Shaping an antibody against a YCII-related protein

This site poses a mixed chemical problem: hydrophobic side chains lie among acidic ones, across helices, strands and loops. A binder must cover the greasy parts while accommodating the charges and backbone groups beside them. The target is a YCII-related domain-containing protein from Actinomycetes, and the binder is an antibody Fv. Every structure and binding effect here is computed; none is measured.

Target sequence: MTARFAYFYLMGADTARIRSSARAHAEHWRTLALADYLGGPFGDRSGGLITFRADDVRDAERMVASDPFFLEGLLDSWTLKEWAVDGAPG

Starting heavy and light chains: VH: QVQLVQSGAEVKKPGSSVKVSCKTSGGTSILYFINWVRQAPGQGPEWMGRVNIIVDYANYAQKFQGRITITADKSTSTAYMELSSLTSEDTAIYYCARFGGTGSSNSLKYWGQGTLVTVSS VL: QSVLTQPPSASGTPGQRVTISCSGSSSNIGNYAVNWYQHLPGTAPKLLMSSNNNRPSGVPARFSGSKSGTSASLAISGLRSEDEADYYCASKEDNRNILVFGGGTKLTVL

Here is the predicted structure of the unmutated complex.
Amino acid sequence: MTARFAYFYLMGADTARIRSSARAHAEHWRTLALADYLGGPFGDRSGGLITFRADDVRDAERMVASDPFFLEGLLDSWTLKEWAVDGAPG
Amino acid sequence: QVQLVQSGAEVKKPGSSVKVSCKTSGGTSILYFINWVRQAPGQGPEWMGRVNIIVDYANYAQKFQGRITITADKSTSTAYMELSSLTSEDTAIYYCARFGGTGSSNSLKYWGQGTLVTVSS
Amino acid sequence: QSVLTQPPSASGTPGQRVTISCSGSSSNIGNYAVNWYQHLPGTAPKLLMSSNNNRPSGVPARFSGSKSGTSASLAISGLRSEDEADYYCASKEDNRNILVFGGGTKLTVL
Repeated sequence: MTARFAYFYLMGADTARIRSSARAHAEHWRTLALADYLGGPFGDRSGGLITFRADDVRDAERMVASDPFFLEGLLDSWTLKEWAVDGAPG
Repeated sequence: QVQLVQSGAEVKKPGSSVKVSCKTSGGTSILYFINWVRQAPGQGPEWMGRVNIIVDYANYAQKFQGRITITADKSTSTAYMELSSLTSEDTAIYYCARFGGTGSSNSLKYWGQGTLVTVSS
Repeated sequence: QSVLTQPPSASGTPGQRVTISCSGSSSNIGNYAVNWYQHLPGTAPKLLMSSNNNRPSGVPARFSGSKSGTSASLAISGLRSEDEADYYCASKEDNRNILVFGGGTKLTVL
């Protein structure tokens, strides 16, 4: 594992479909069992942040592309970036 | 830069099928959808569906459900749209398009050159 | 049969300001940003305005957009003959049909 990624997303306004897909979204990320995983919705539920390690940007992109929120078109916007962490948590 | 290059114009008979290709190149991310939009003479644009090239997963407009198939070949970065049971009402310019960049919205920034499909007897 | 409603035509003389309206519903414009496209015959549509009022690089400052409730408006100030084109509004829709468009407005510069 050589790189960290940050995936930031904002939800669209289709609250009924978002609610029906939320469990599948959570299950998708849980079953990947990613190293250094930290993820969850924002406090106001407007979207979420998921950070993790992956082999490269293509692997990170495959993980996002298979997320039910992405597949079902439920996001208003999203960003995936390699994250060069400056300083360990301390 | 992102470029979308489509296959050439086609003349088809009623009842047949057409398959239009859209080859993508450029850009640094493949986390996007290729959208298909058509515009018939005297009408506004009409969204037909989209595909994610990475996982070959498509969504279709309800109007075309049952006679449209949108696929992708990630090895060639090419999306395909196939429309069957053609009628003269399917005569249109067919475009592939995608939104731009990360932090994206619903805006279609990059468009292919268009493919004219003429359905006539 | 367009989801978004636009006047079919608009006109103005060089130098004037013209506006083009776009009406939708709570399931599209009410919840989602509006984009505008300029369409010249023989070319692909060009993204003219994104996110209601954001002007992409290369689009003249005389183009502006706004949104209020379930309606949107494109304004063109200092009208020029090269602005003669078809103009389409677009937005997202709550259902799985992701993008919806207006029927278009043919702008004539007199």

Numbering runs sequentially along each chain. Residues marked heavy or light belong to the antibody, and all others to the target. At the start, heavy L31 nestles among E61, V64, A65, F70, W78 and L80, while heavy G103 pairs with the backbone of W78. Each candidate is compared with the parent sequence, meaning the best design so far.

1. Do heavy I30→S and heavy S104→K together favour or disfavour binding? Result: They favour predicted binding, and this candidate becomes the parent sequence. In CDR-H1, heavy S30 gives up isoleucine's contact with R58 but keeps the backbone hydrogen bond to E61. In CDR-H3, heavy K104 forms a salt bridge with D76, which serine only brushed. Heavy N52 also gains a hydrogen bond to the A65 backbone. The charge pairing is a plausible cause, but neither swap is tested alone.

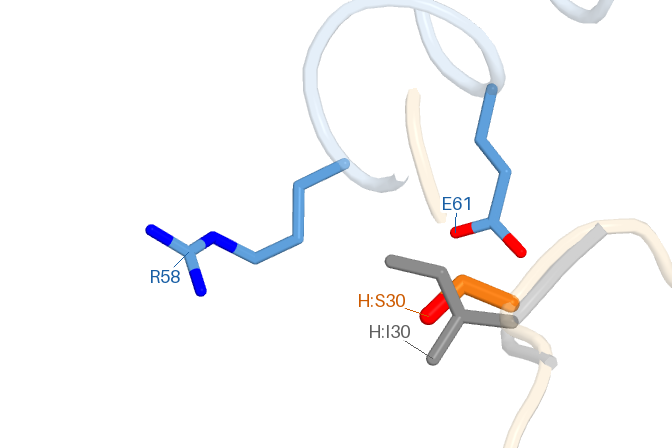
Heavy I30→S beside R58 and E61, with the old side chain gray, the new one orange and target residues blue. In every panel, a dashed line is a polar contact in that particular model; the description keeps to bonds found in a majority of the models.

2. With heavy I54→S and light D94→S, would the binder hold on more firmly? Result: No, less firmly, by prediction. Heavy I54 in CDR-H2 lies against helical E61, R62 and A65, whereas serine scarcely reaches A65. In CDR-L3, light S94 removes a negative charge near D14. The lost helix coverage may outweigh that relief, though the pair cannot separate the effects.

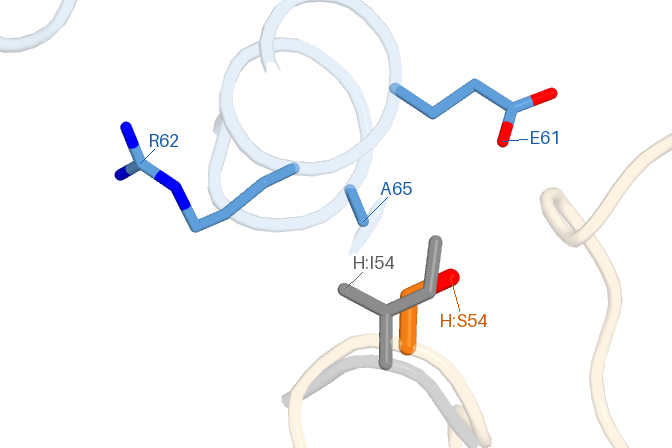
Heavy I54→S with E61, R62 and A65.

3. Is heavy Y57→H a swap I would regret ordering? Result: Not really; predicted binding is about unchanged, so the parent sequence stays. This CDR-H2 tyrosine touches L71 and E72 and hydrogen-bonds to E72. Histidine keeps only the L71 contact, suggesting that the hydrogen bond is dispensable.

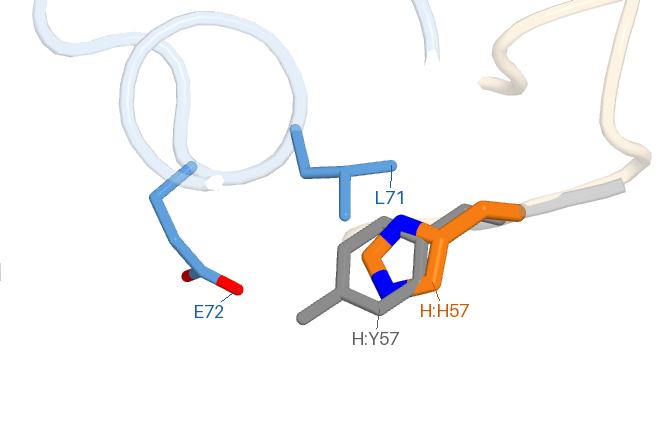
Heavy Y57→H with L71 and E72.

4. Which tag suits light N97→H: better, worse or tie? Result: A predicted tie. Neither asparagine nor histidine makes lasting contact with the target from this CDR-L3 position, so there is probably little to gain or lose.

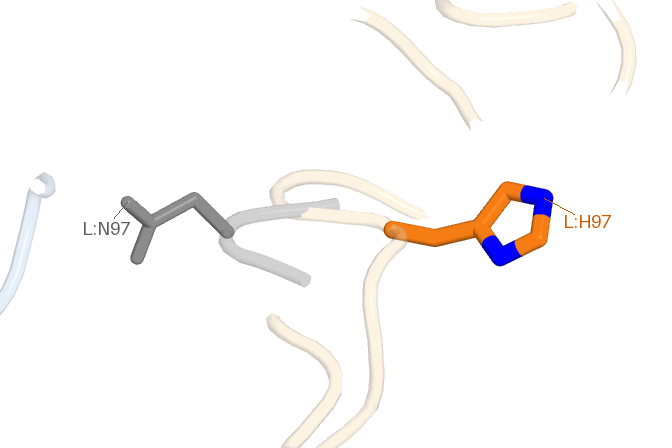
Light N97→H, with the old binder overlaid on the new pose and no target residue near enough to draw.

5. Is heavy F33→M an improvement on the parent sequence? Result: No, it is computed to be on par. Both side chains rest against F70 from CDR-H1, although heavy S105 loses touch with W78 in this candidate. A flexible hydrophobic chain seems able to replace the aromatic ring.

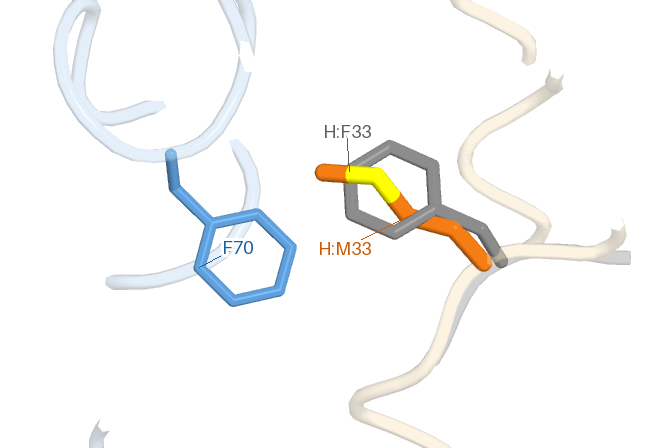
Heavy F33→M with F70.

6. Does light K92→N favour or disfavour binding? Result: It is predicted to do neither. The CDR-L3 lysine hydrogen-bonds to the backbone of G73, and the shorter asparagine makes no stable contact. That bond to the target's loop appears to contribute little.

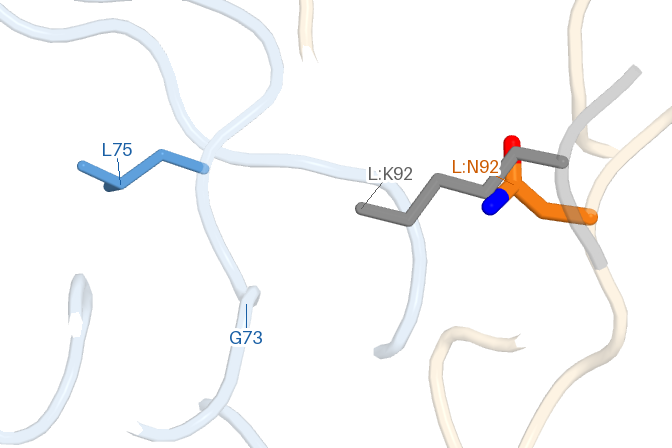
Light K92→N with G73 and L75.

7. Would light N31→I give a firmer hold? Result: No, the modelled hold is about as firm as before. In CDR-L1, asparagine sits against A13, while isoleucine only grazes it. Added hydrophobicity probably does little when so little of it meets the target.

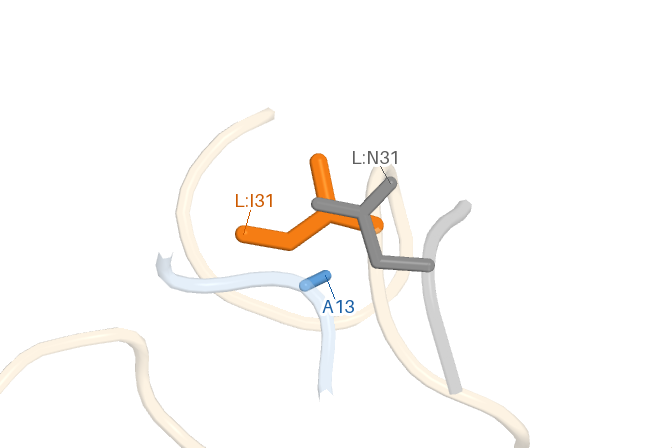
Light N31→I with A13.

8. Would I regret ordering heavy S30→T with heavy Y57→Q? Result: Probably; predicted binding gets worse. Heavy T30 keeps the backbone hydrogen bond to E61 and adds a side-chain bond. Heavy Q57 still touches L71 but loses E72. Histidine lost E72 without penalty, so that loss is an incomplete explanation. The missing ring or the threonine could be responsible.

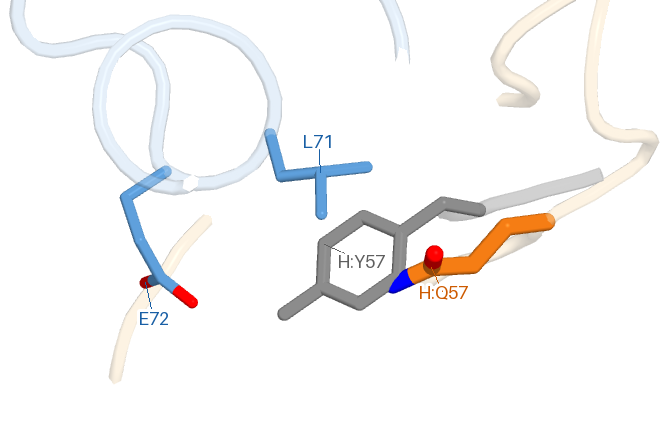
Heavy Y57→Q with L71 and E72.

9. Is light D94→S alone better, worse or a tie? Result: A tie in the prediction. Serine removes the like-charge encounter with D14 and touches A13, while light K92 and light N97 gain hydrogen bonds to the L75 and G73 backbones, respectively. None of this yields a net benefit. The tie points to heavy I54→S as the likely cause of candidate 2's decline.

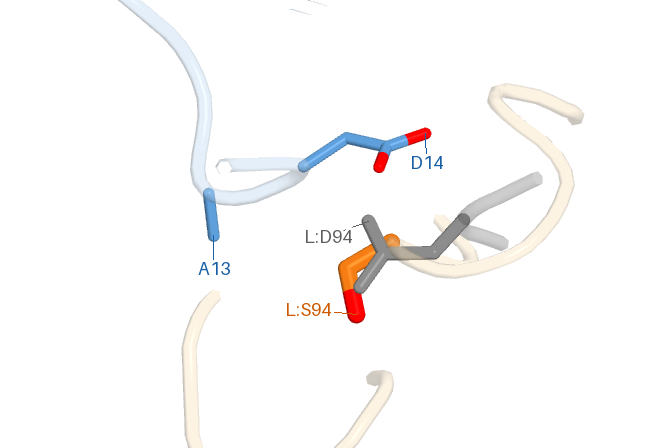
Light D94→S with A13 and D14.

10. Does heavy F99→T improve on the parent sequence? Result: Yes, it is a predicted improvement and is carried forward. The CDR-H3 phenylalanine leans on W78, which threonine hardly touches, but heavy G101 gains a backbone hydrogen bond to W78. Removing the bulky ring may let the loop settle against the target's strand.

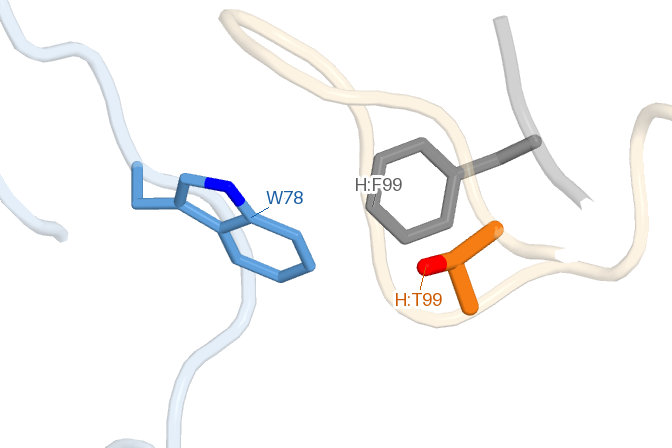
Heavy F99→T with W78.

11. Does heavy V55→I favour or disfavour binding? Result: Neither, as modelled. In CDR-H2, valine contacts A65, while the longer isoleucine meets L71 instead. Heavy K104 also picks up S77, and light D94 picks up D14. Trading one hydrophobic partner for another seems an even exchange.

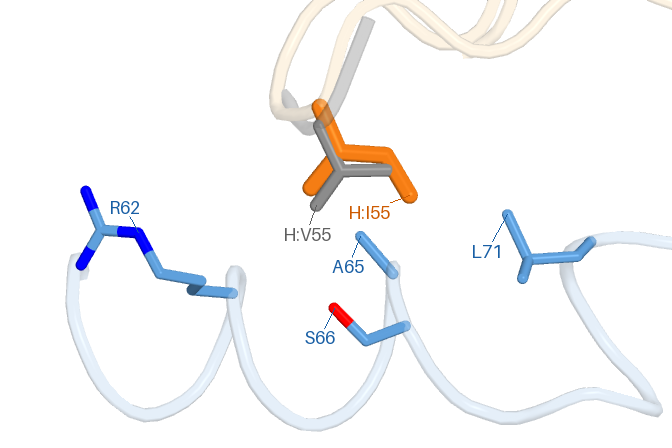
Heavy V55→I with R62, A65, S66 and L71.

12. Would the binder grip more firmly with light K92→S? Result: No, about as firmly as before, by prediction. Like asparagine, serine drops the hydrogen bond to the G73 backbone, while light R96 comes to lie against R17. Again the lysine looks optional.

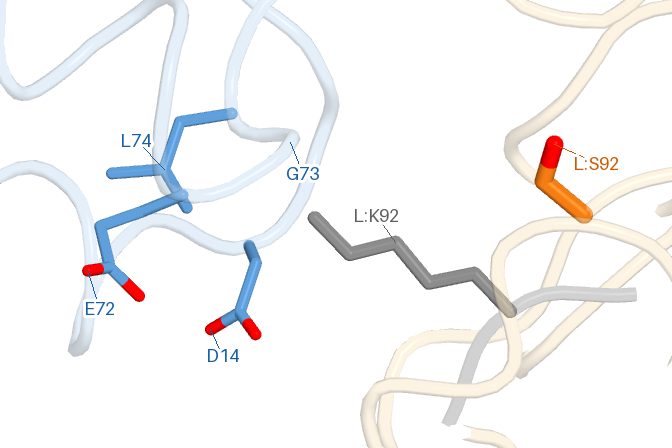
Light K92→S with D14, E72, G73 and L74.

13. Is heavy Y57→W with heavy G101→R an order I would regret? Result: Probably; computed binding worsens. Tryptophan keeps L71 but loses the hydrogen bond to E72. Heavy R101 retains the backbone bond to W78 but brings positive charge near K81. CDR-H3 also rearranges: heavy T102 leaves T79 and takes over backbone pairing with W78 from heavy G103. Repulsion and loop disturbance are plausible causes, though tryptophan may contribute.

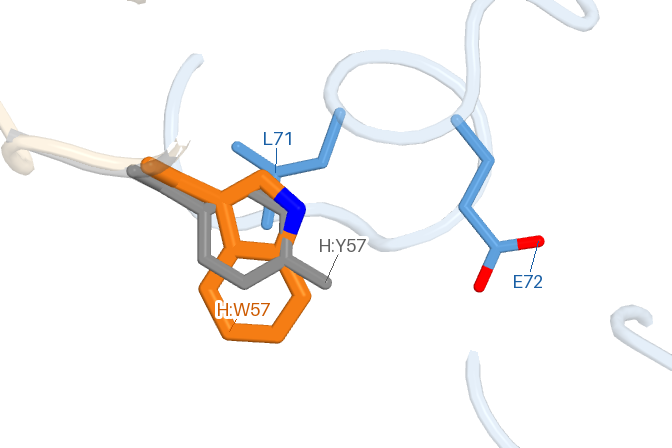
Heavy Y57→W with L71 and E72.

14. How should heavy N52→M be tagged: better, worse or tie? Result: Worse in predicted binding. This CDR-H2 asparagine hydrogen-bonds to the A65 backbone. Methionine gives that up for contact with A65, F70 and L71, and heavy S30 gains a bond to R58. The backbone group apparently needs a polar partner more than the surrounding patch needs extra covering.

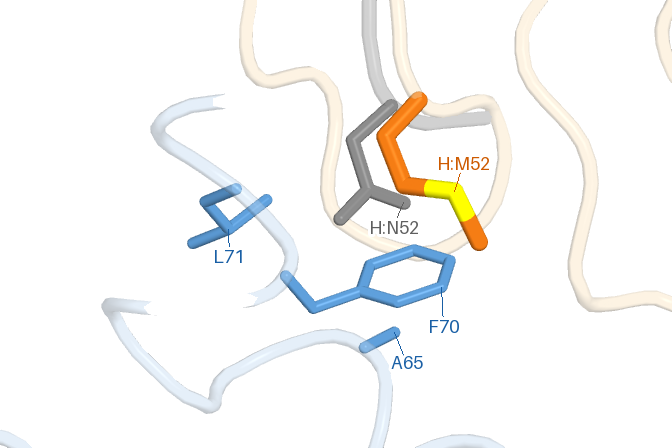
Heavy N52→M with A65, F70 and L71.

15. Is heavy Y57→V with light K92→T an improvement? Result: No, it is a predicted step backward. Valine keeps L71 without bonding to E72, threonine loses the G73 bond, and heavy N52 loses its bond to the A65 backbone. Other swaps at light K92 were tolerated, so suspicion falls on valine, perhaps through its effect on heavy N52. Neither swap is isolated.

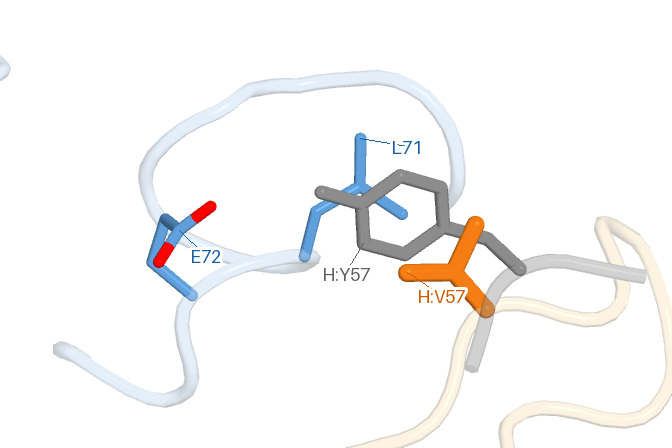
Heavy Y57→V with L71 and E72.

16. Do heavy I54→T and heavy N106→D favour or disfavour binding? Result: Together they disfavour predicted binding. Threonine keeps R62 and A65 but loses E61. Heavy position 106, in CDR-H3, has no persistent contact before or after. Reduced helix coverage would fit the earlier serine result, although extra negative charge near an acidic site could also matter.

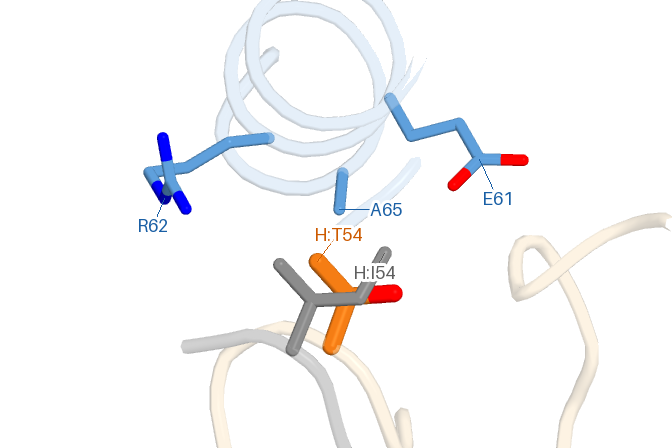
Heavy I54→T with E61, R62 and A65.

17. Would light D94→I make the binder hold on more firmly? Result: Yes, more firmly in the model, and this becomes the parent sequence. Aspartate only skims D14, whereas isoleucine fits against A13 and D14. Light N95 gains a backbone hydrogen bond to D14, and heavy N52 meets F70. Since serine only tied on an earlier parent, hydrophobic bulk probably matters beyond removing the charge.

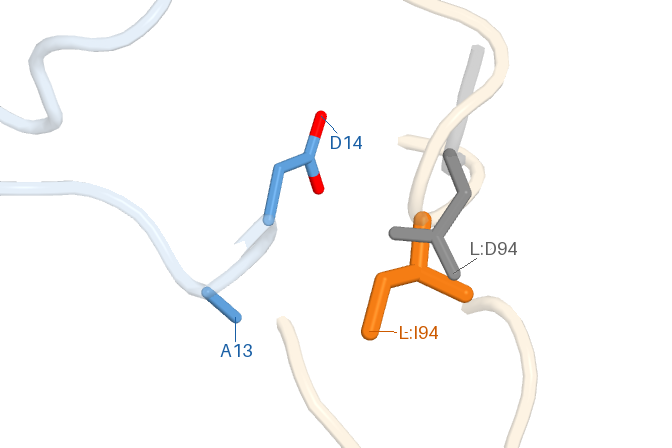
Light D94→I with A13 and D14, the old binder overlaid on the new pose.

18. Would I regret ordering heavy S105→L? Result: Very probably; predicted binding gets far worse. This CDR-H3 serine touches W78, hydrogen-bonds through its side chain to the L75 and D76 backbones, and pairs its own backbone with D76. Leucine contacts F70 and W78 but loses all those bonds. Heavy F33, N52 and T102 also lose contact with W78, F70 and T79, respectively. The bulky side chain likely pries apart a close polar fit.

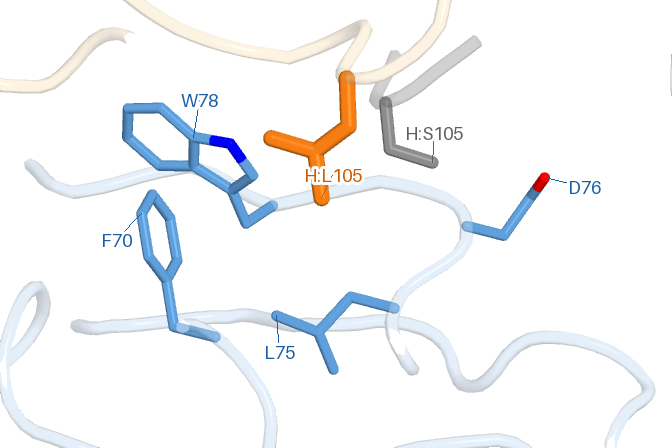
Heavy S105→L with F70, L75, D76 and W78.

The best design overall is candidate 17, carrying heavy I30→S, heavy F99→T, heavy S104→K and light D94→I. Its predicted binding is far better than the starting design's, and its interface is modelled with confidence.

Final heavy and light chains: VH: QVQLVQSGAEVKKPGSSVKVSCKTSGGTSSLYFINWVRQAPGQGPEWMGRVNIIVDYANYAQKFQGRITITADKSTSTAYMELSSLTSEDTAIYYCARTGGTGKSNSLKYWGQGTLVTVSS VL: QSVLTQPPSASGTPGQRVTISCSGSSSNIGNYAVNWYQHLPGTAPKLLMSSNNNRPSGVPARFSGSKSGTSASLAISGLRSEDEADYYCASKEINRNILVFGGGTKLTVL

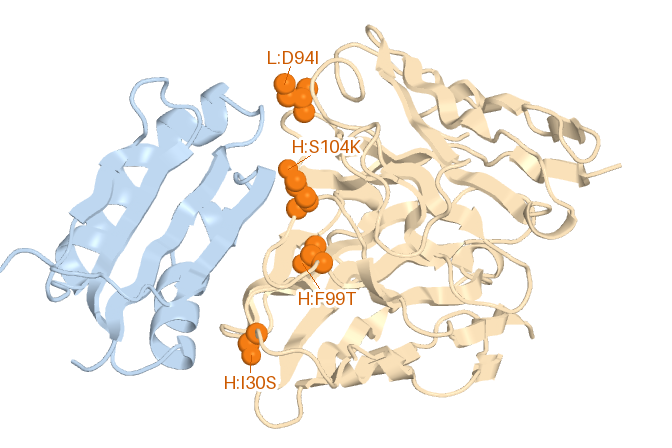
The final complex, with the target pale blue, the binder pale orange and side chains that differ from the start as orange spheres.

What does this target want from a binder? The predictions favour a hydrophobic centre bordered by hydrogen bonds to the target's backbone. Heavy L31, never varied, covers the patch around F70 and W78, supported by phenylalanine or methionine at heavy 33. Hydrophobic bulk appears useful at heavy 54, against the helix, and at light 94, against A13 and D14.

Along the target's strand, the predictions favour threonine over phenylalanine at heavy 99, backbone bonding from heavy G101 and G103, and especially the small, polar heavy S105. Heavy K104 complements D76, though its benefit is seen only alongside heavy S30. Heavy 52 prefers asparagine for the A65 backbone, and heavy 57 accepts tyrosine or histidine beside L71. Light 31, 92 and 97 tolerate the swaps tried.

The predictions argue most clearly against replacing heavy N52 or heavy S105 with large hydrophobic residues. With less certainty, they also discourage shrinking heavy I54 or placing positive charge near K81.